# Side-chain edits in a nanobody against a bacterial copper chaperone

The starting design was a 119-residue nanobody (VHH) modelled against a bacterial copper chaperone.

Target sequence: MEKIELKISGMSCSHCVMALTKELGRISGIKILNVEIGKAVIETNNPEGKNEEIKKAVEEAGFFLK

Starting nanobody: QVKLEESGGGLVQAGRSLRLSCAASEHISSFIAMGWFRQAPGKERESVAVIIIRYGRTSYADSVKGRFTISRDNAKKTLYLQMNSLKPEDTAVYYCAALYRRDGVYESWGQGTQVTVSS

Residues are numbered sequentially along each chain, not by an antibody scheme. All structures were predicted, and every effect on binding was judged from the modelled interface rather than measured.

The nanobody's CDR3 lay along a target helix, with Leu99, Arg101, Val105 and Glu107 covering the stretch from target Met18 to Arg26. CDR2 reached the neighbouring strand, from target Lys31 to Asn34, and also touched Val17 in the helix. In the framework, Phe37 rested on target His15 and Met18, and Arg45 made a backbone hydrogen bond with His15. Each mutant was built from, and compared with, the best design so far.

## R101S

R101S was expected to be a much weaker binder than the starting design. Arg101 in CDR3 had hydrogen-bonded to the backbone of target Gly25, and with serine no reliable pose emerged. Serine can also donate a hydrogen bond, but it was probably too short to reach the end of the helix.

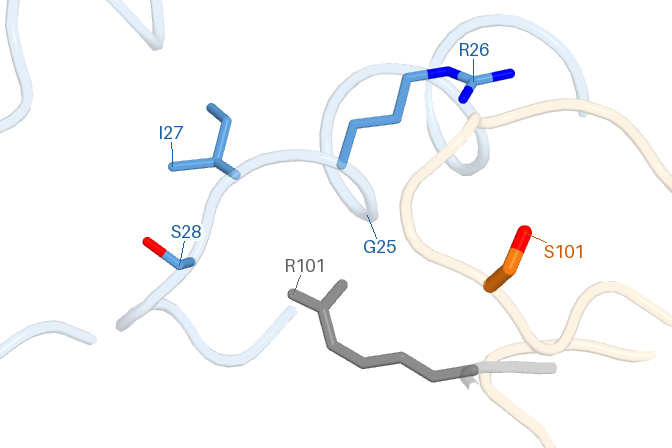
R101S laid onto the earlier pose near target Gly25 and Arg26, with the old side chain gray, the new one orange and target residues blue. Each close-up shows one of several predicted models, with close polar atoms joined by dashes; the discussion ignores those that don't recur across predictions.

## I32Q

The I32Q edit in CDR1 also gave a much weaker predicted binder. The nanobody's Ile32 had only grazed target Thr21, Gly25 and Ile32, yet the mutant could not be placed with confidence. Such light contacts explain little, although a polar amide may suit this partly sheltered position poorly.

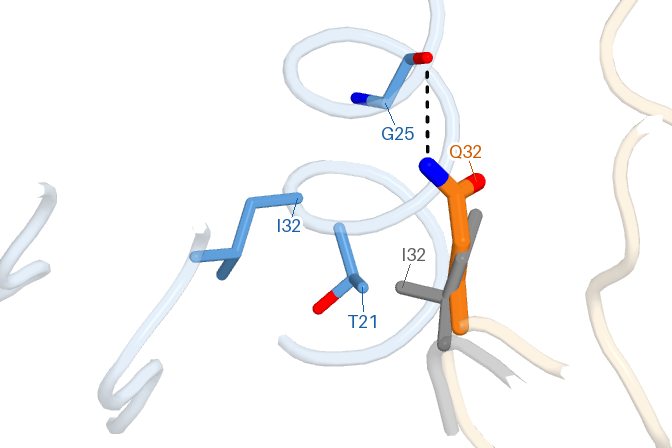
I32Q beside target Thr21, Gly25 and Ile32.

## I52L

With I52L, the nanobody was expected to bind more weakly. Ile52 in CDR2 had packed against target Ile32, whereas leucine left the binding mode uncertain. The two side chains are equally large and similarly hydrophobic, so the position of the branch probably mattered.

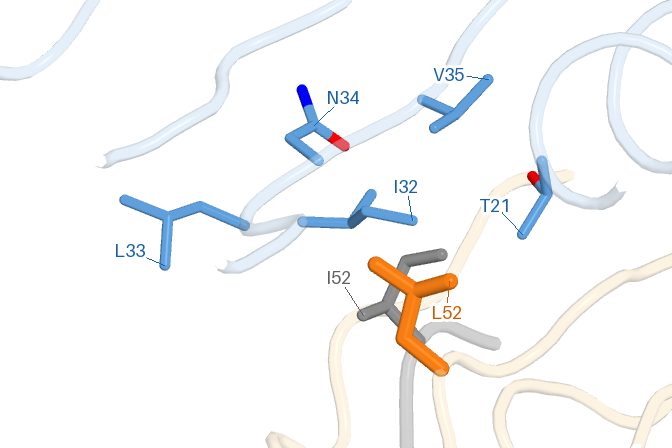
I52L with target Thr21 and the strand from Ile32 to Val35.

## L99F

L99F was predicted to weaken binding greatly. Leu99 in CDR3 had nestled among target Met18, Thr21 and Lys22, and the mutant had no dependable pose. A rigid aromatic ring may have been too bulky for this spot on the helix.

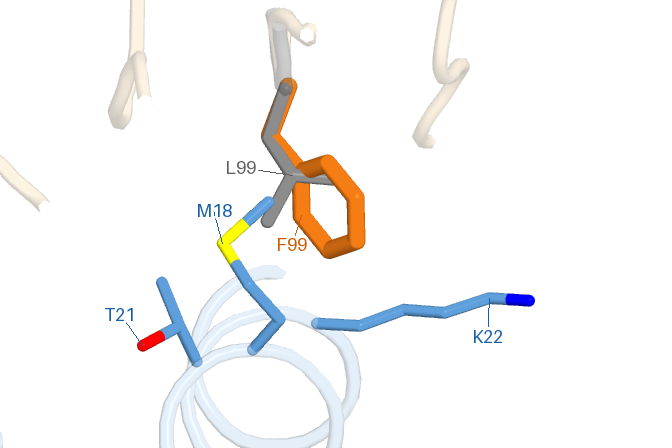
L99F facing target Met18, Thr21 and Lys22.

## E107D

A much weaker binder was expected from E107D. Glu107 in CDR3 had formed a salt bridge with target Lys22, but no convincing complex was obtained with aspartate. The edit kept the charge and removed one methylene, suggesting that the carboxylate needed glutamate's reach.

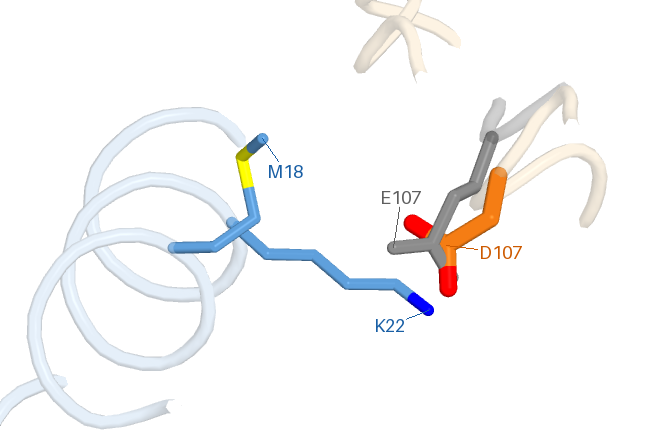
E107D laid onto the earlier pose near target Met18 and Lys22.

## I52T

The I52T mutant was expected to bind far more weakly. Threonine kept the β-branch of the isoleucine that had leaned on target Ile32, but was smaller and more polar, and the pose became unreliable. Together with I52L, this suggested that the site needed both isoleucine's shape and its nonpolar bulk.

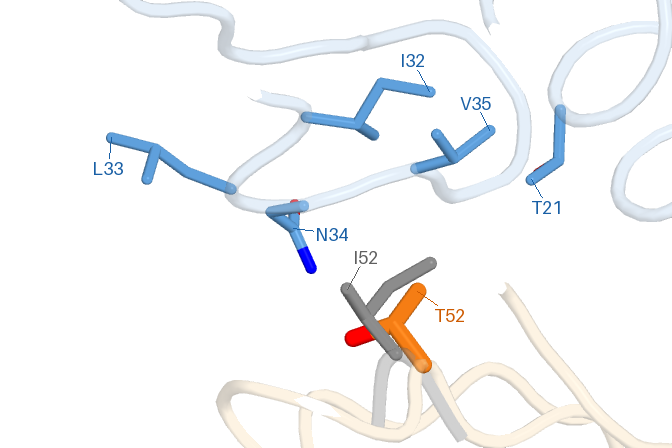
I52T with target Thr21 and the strand from Ile32 to Val35.

## V105W

V105W made for a much weaker predicted binder. Val105 in CDR3 had sat against target Gly25 and Arg26, and the tryptophan mutant found no well-defined placement. Glycine lets a partner approach the helix closely, and a large indole may have prevented that approach.

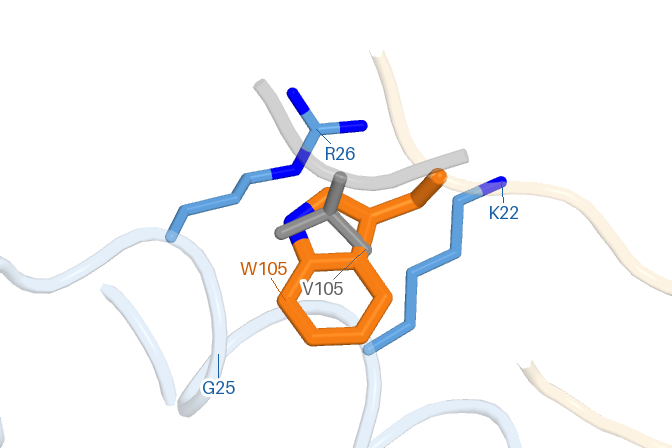
V105W near target Lys22, Gly25 and Arg26.

## L99S

Predicted binding fell sharply with L99S, and the mutant lacked a trustworthy pose. Serine presumably left empty the space that Leu99 had filled among target Met18, Thr21 and Lys22. With phenylalanine also disfavored, a medium-sized aliphatic side chain appeared to fit best.

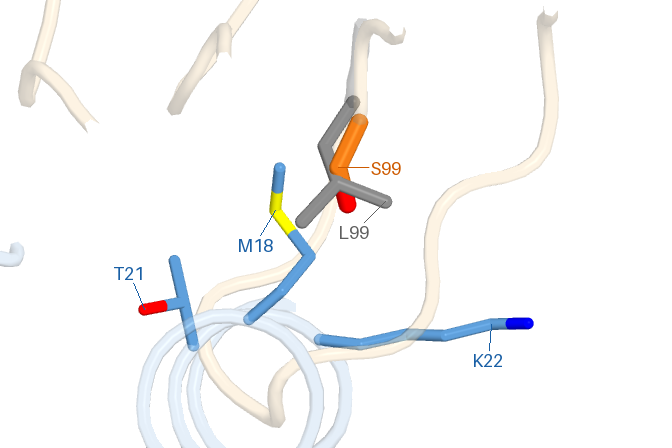
L99S laid onto the earlier pose at target Met18, Thr21 and Lys22.

## I32L

I32L was expected to be a stronger binder and replaced the starting design as the best so far. Leucine still only brushed target Thr21 and Gly25, and no longer touched target Ile32. Meanwhile, the nanobody's Ile52 shifted its packing from target Ile32 to Val35. The benefit may therefore have been indirect, with leucine staying hydrophobic, unlike glutamine, while letting the neighbouring CDR2 settle differently.

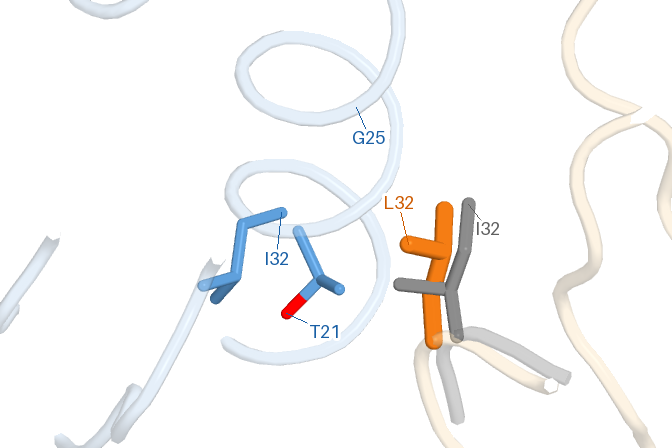
I32L beside target Thr21, Gly25 and Ile32.

## R54E

Adding R54E to the I32L design gave a stronger predicted binder, and both edits were carried forward. Arg54 in CDR2 had placed a positive charge close to target Lys31, whereas glutamate formed a salt bridge with that lysine. The nanobody's Ile52 also regained its packing on target Ile32. Either the better charge match or the restored packing could have contributed.

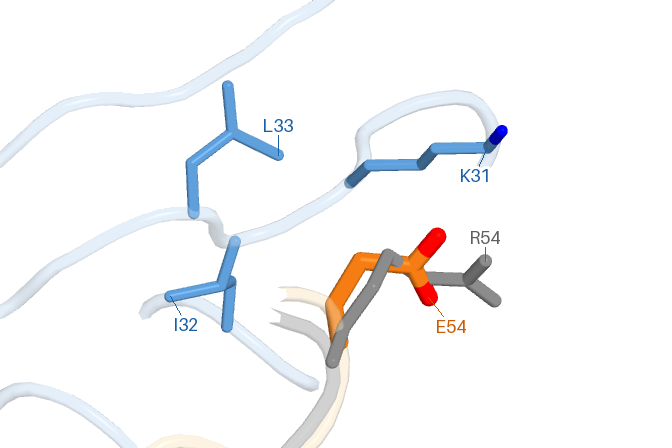
R54E with target Lys31, Ile32 and Leu33.

## I52Y

I52Y was expected to be a much weaker binder than I32L/R54E. Ile52 had by then been packing on target Ile32, Asn34 and Val35. Tyrosine kept those contacts, added Leu33 and hydrogen-bonded to the Val35 backbone. Elsewhere, however, the nanobody's Arg45 lost its backbone hydrogen bond with target His15, and its Val50 came away from target Val17 and Met18. The larger ring seemed to gain contact with the strand by levering the nanobody off the helix.

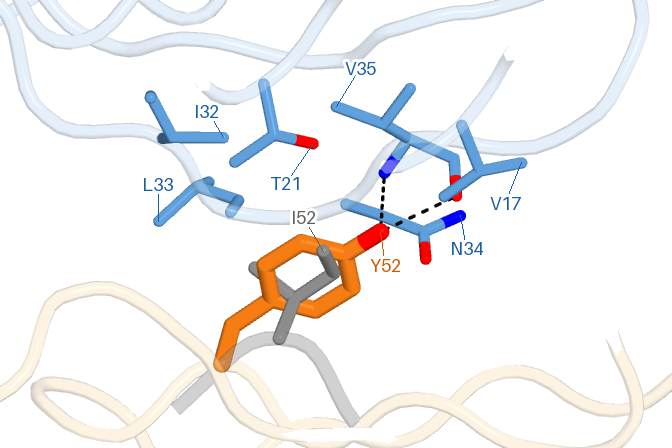
I52Y with target Val17, Thr21 and the strand from Ile32 to Val35.

## Y55L

The Y55L edit was predicted to strengthen binding, making I32L/R54E/Y55L the best design so far. Tyr55 in CDR2 had packed on target Leu33, and leucine did the same. The unchanged contact did not explain the gain, though a compact aliphatic side chain may have fitted against Leu33 more easily than a phenol ring.

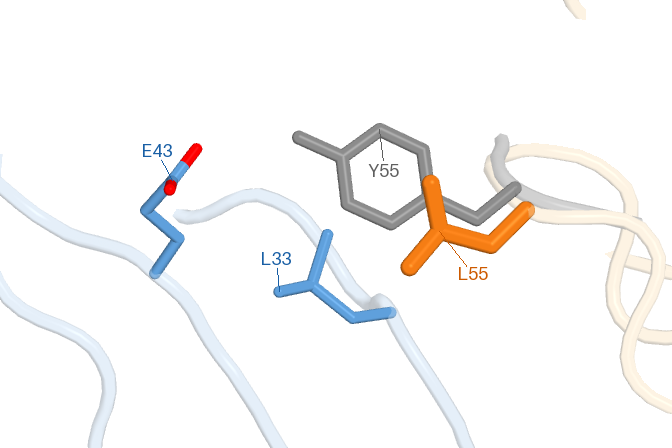
Y55L near target Leu33 and Glu43.

## R101S on I32L/R54E/Y55L

In this background, R101S was again expected to be a much weaker binder. Arg101 had been both packing on target Gly25 and hydrogen-bonding to its backbone, and serine once more left no credible pose. The edits in CDR1 and CDR2 apparently could not compensate for losing this anchor.

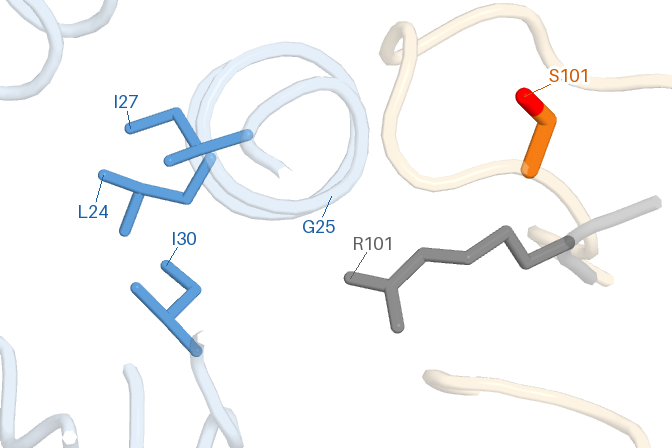
R101S laid onto the earlier pose near target Leu24, Gly25, Ile27 and Ile30.

## A33E

A33E lowered the expected binding strength by a wide margin. Ala33 in CDR1 had only skimmed target Met18 and Thr21. Glutamate packed on both and hydrogen-bonded to Thr21, and the nanobody's Trp109 gained contact with Met18. However, nanobody Arg45 lost its backbone hydrogen bond with target His15, and nanobody Val50 lost its contact with Met18. Crowding a charge into this small, mostly nonpolar space probably cost more than the new contacts returned.

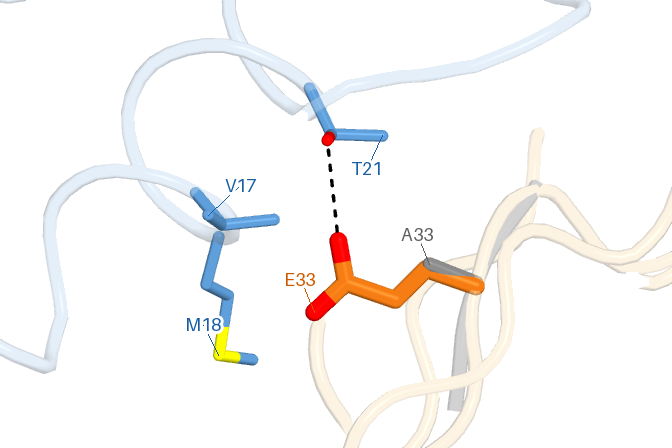
A33E facing target Val17, Met18 and Thr21.

## E54R

The reversal E54R was expected to bind about as well as the best design so far, and Glu54 was retained. The salt bridge with target Lys31 gave way to neighbouring positive charges, and the nanobody's Arg101 stopped packing on target Gly25. Arginine did, however, pack on target Lys31 and Leu33, which may have offset those losses. The advantage of glutamate thus seemed to depend on context, appearing with Tyr55 but not with Leu55.

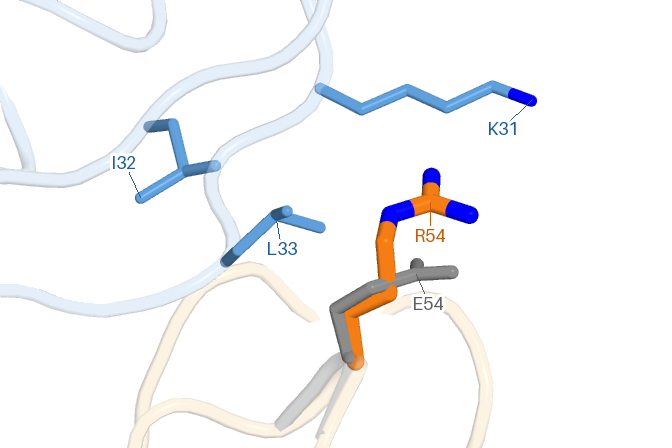
E54R with target Lys31, Ile32 and Leu33.

## A33S

A weaker binder was predicted for A33S, and alanine was kept. Serine retained the faint contact with target Thr21 but not that with Met18, and the salt bridge between nanobody Glu107 and target Lys22 disappeared. As with glutamate, a polar group here appeared to disturb contacts elsewhere along the helix.

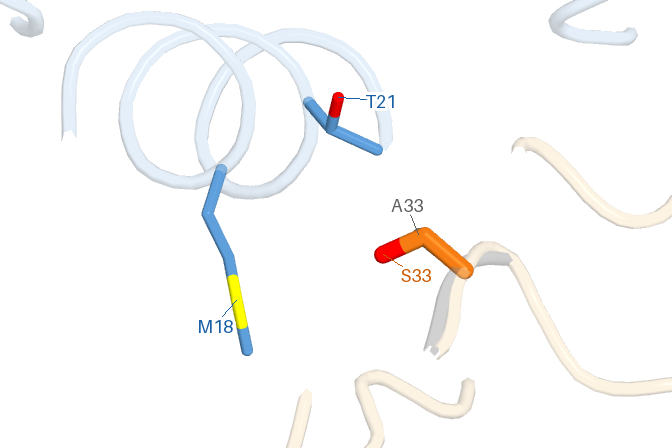
A33S facing target Met18 and Thr21.

## The resulting design

The best design overall was I32L/R54E/Y55L, which was expected to be a much stronger binder than the starting nanobody.

Final sequence: QVKLEESGGGLVQAGRSLRLSCAASEHISSFLAMGWFRQAPGKERESVAVIIIELGRTSYADSVKGRFTISRDNAKKTLYLQMNSLKPEDTAVYYCAALYRRDGVYESWGQGTQVTVSS

Its interface was predicted with confidence. It kept the original CDR3 side chains on the helix, while Ile52 lay against target Ile32, Asn34 and Val35, and framework Ser47 made a backbone hydrogen bond with target Ser14.

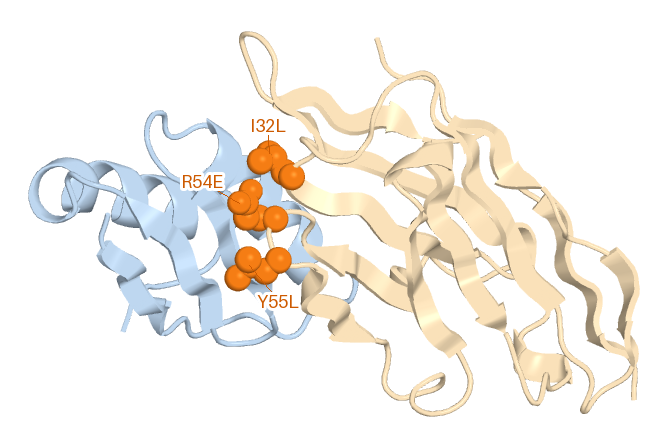
The whole final complex, with the target pale blue, the nanobody pale orange and the side chains that differ from the start as orange spheres.

## What the predictions favored against this target

On the helix, the predictions favored a closely fitted CDR3. This meant a medium aliphatic Leu99 among target Met18, Thr21 and Lys22, a compact Val105 against Gly25, a long Arg101 to reach the Gly25 backbone, and a full-length Glu107 to pair with Lys22. In CDR1, they favored leucine at position 32 and a small, nonpolar alanine at 33.

On the strand, they favored isoleucine at nanobody position 52 and leucine at 55, against target Leu33. Glutamate at 54 suited target Lys31, although arginine did about as well once Leu55 was present.

The predictions argued against large aromatics at nanobody positions 52, 99 and 105, polar side chains at 32, 33, 52 and 99, and shorter ones at 101 and 107. They also disfavored edits that added local contacts at the expense of the nanobody's hold around target His15 and Met18.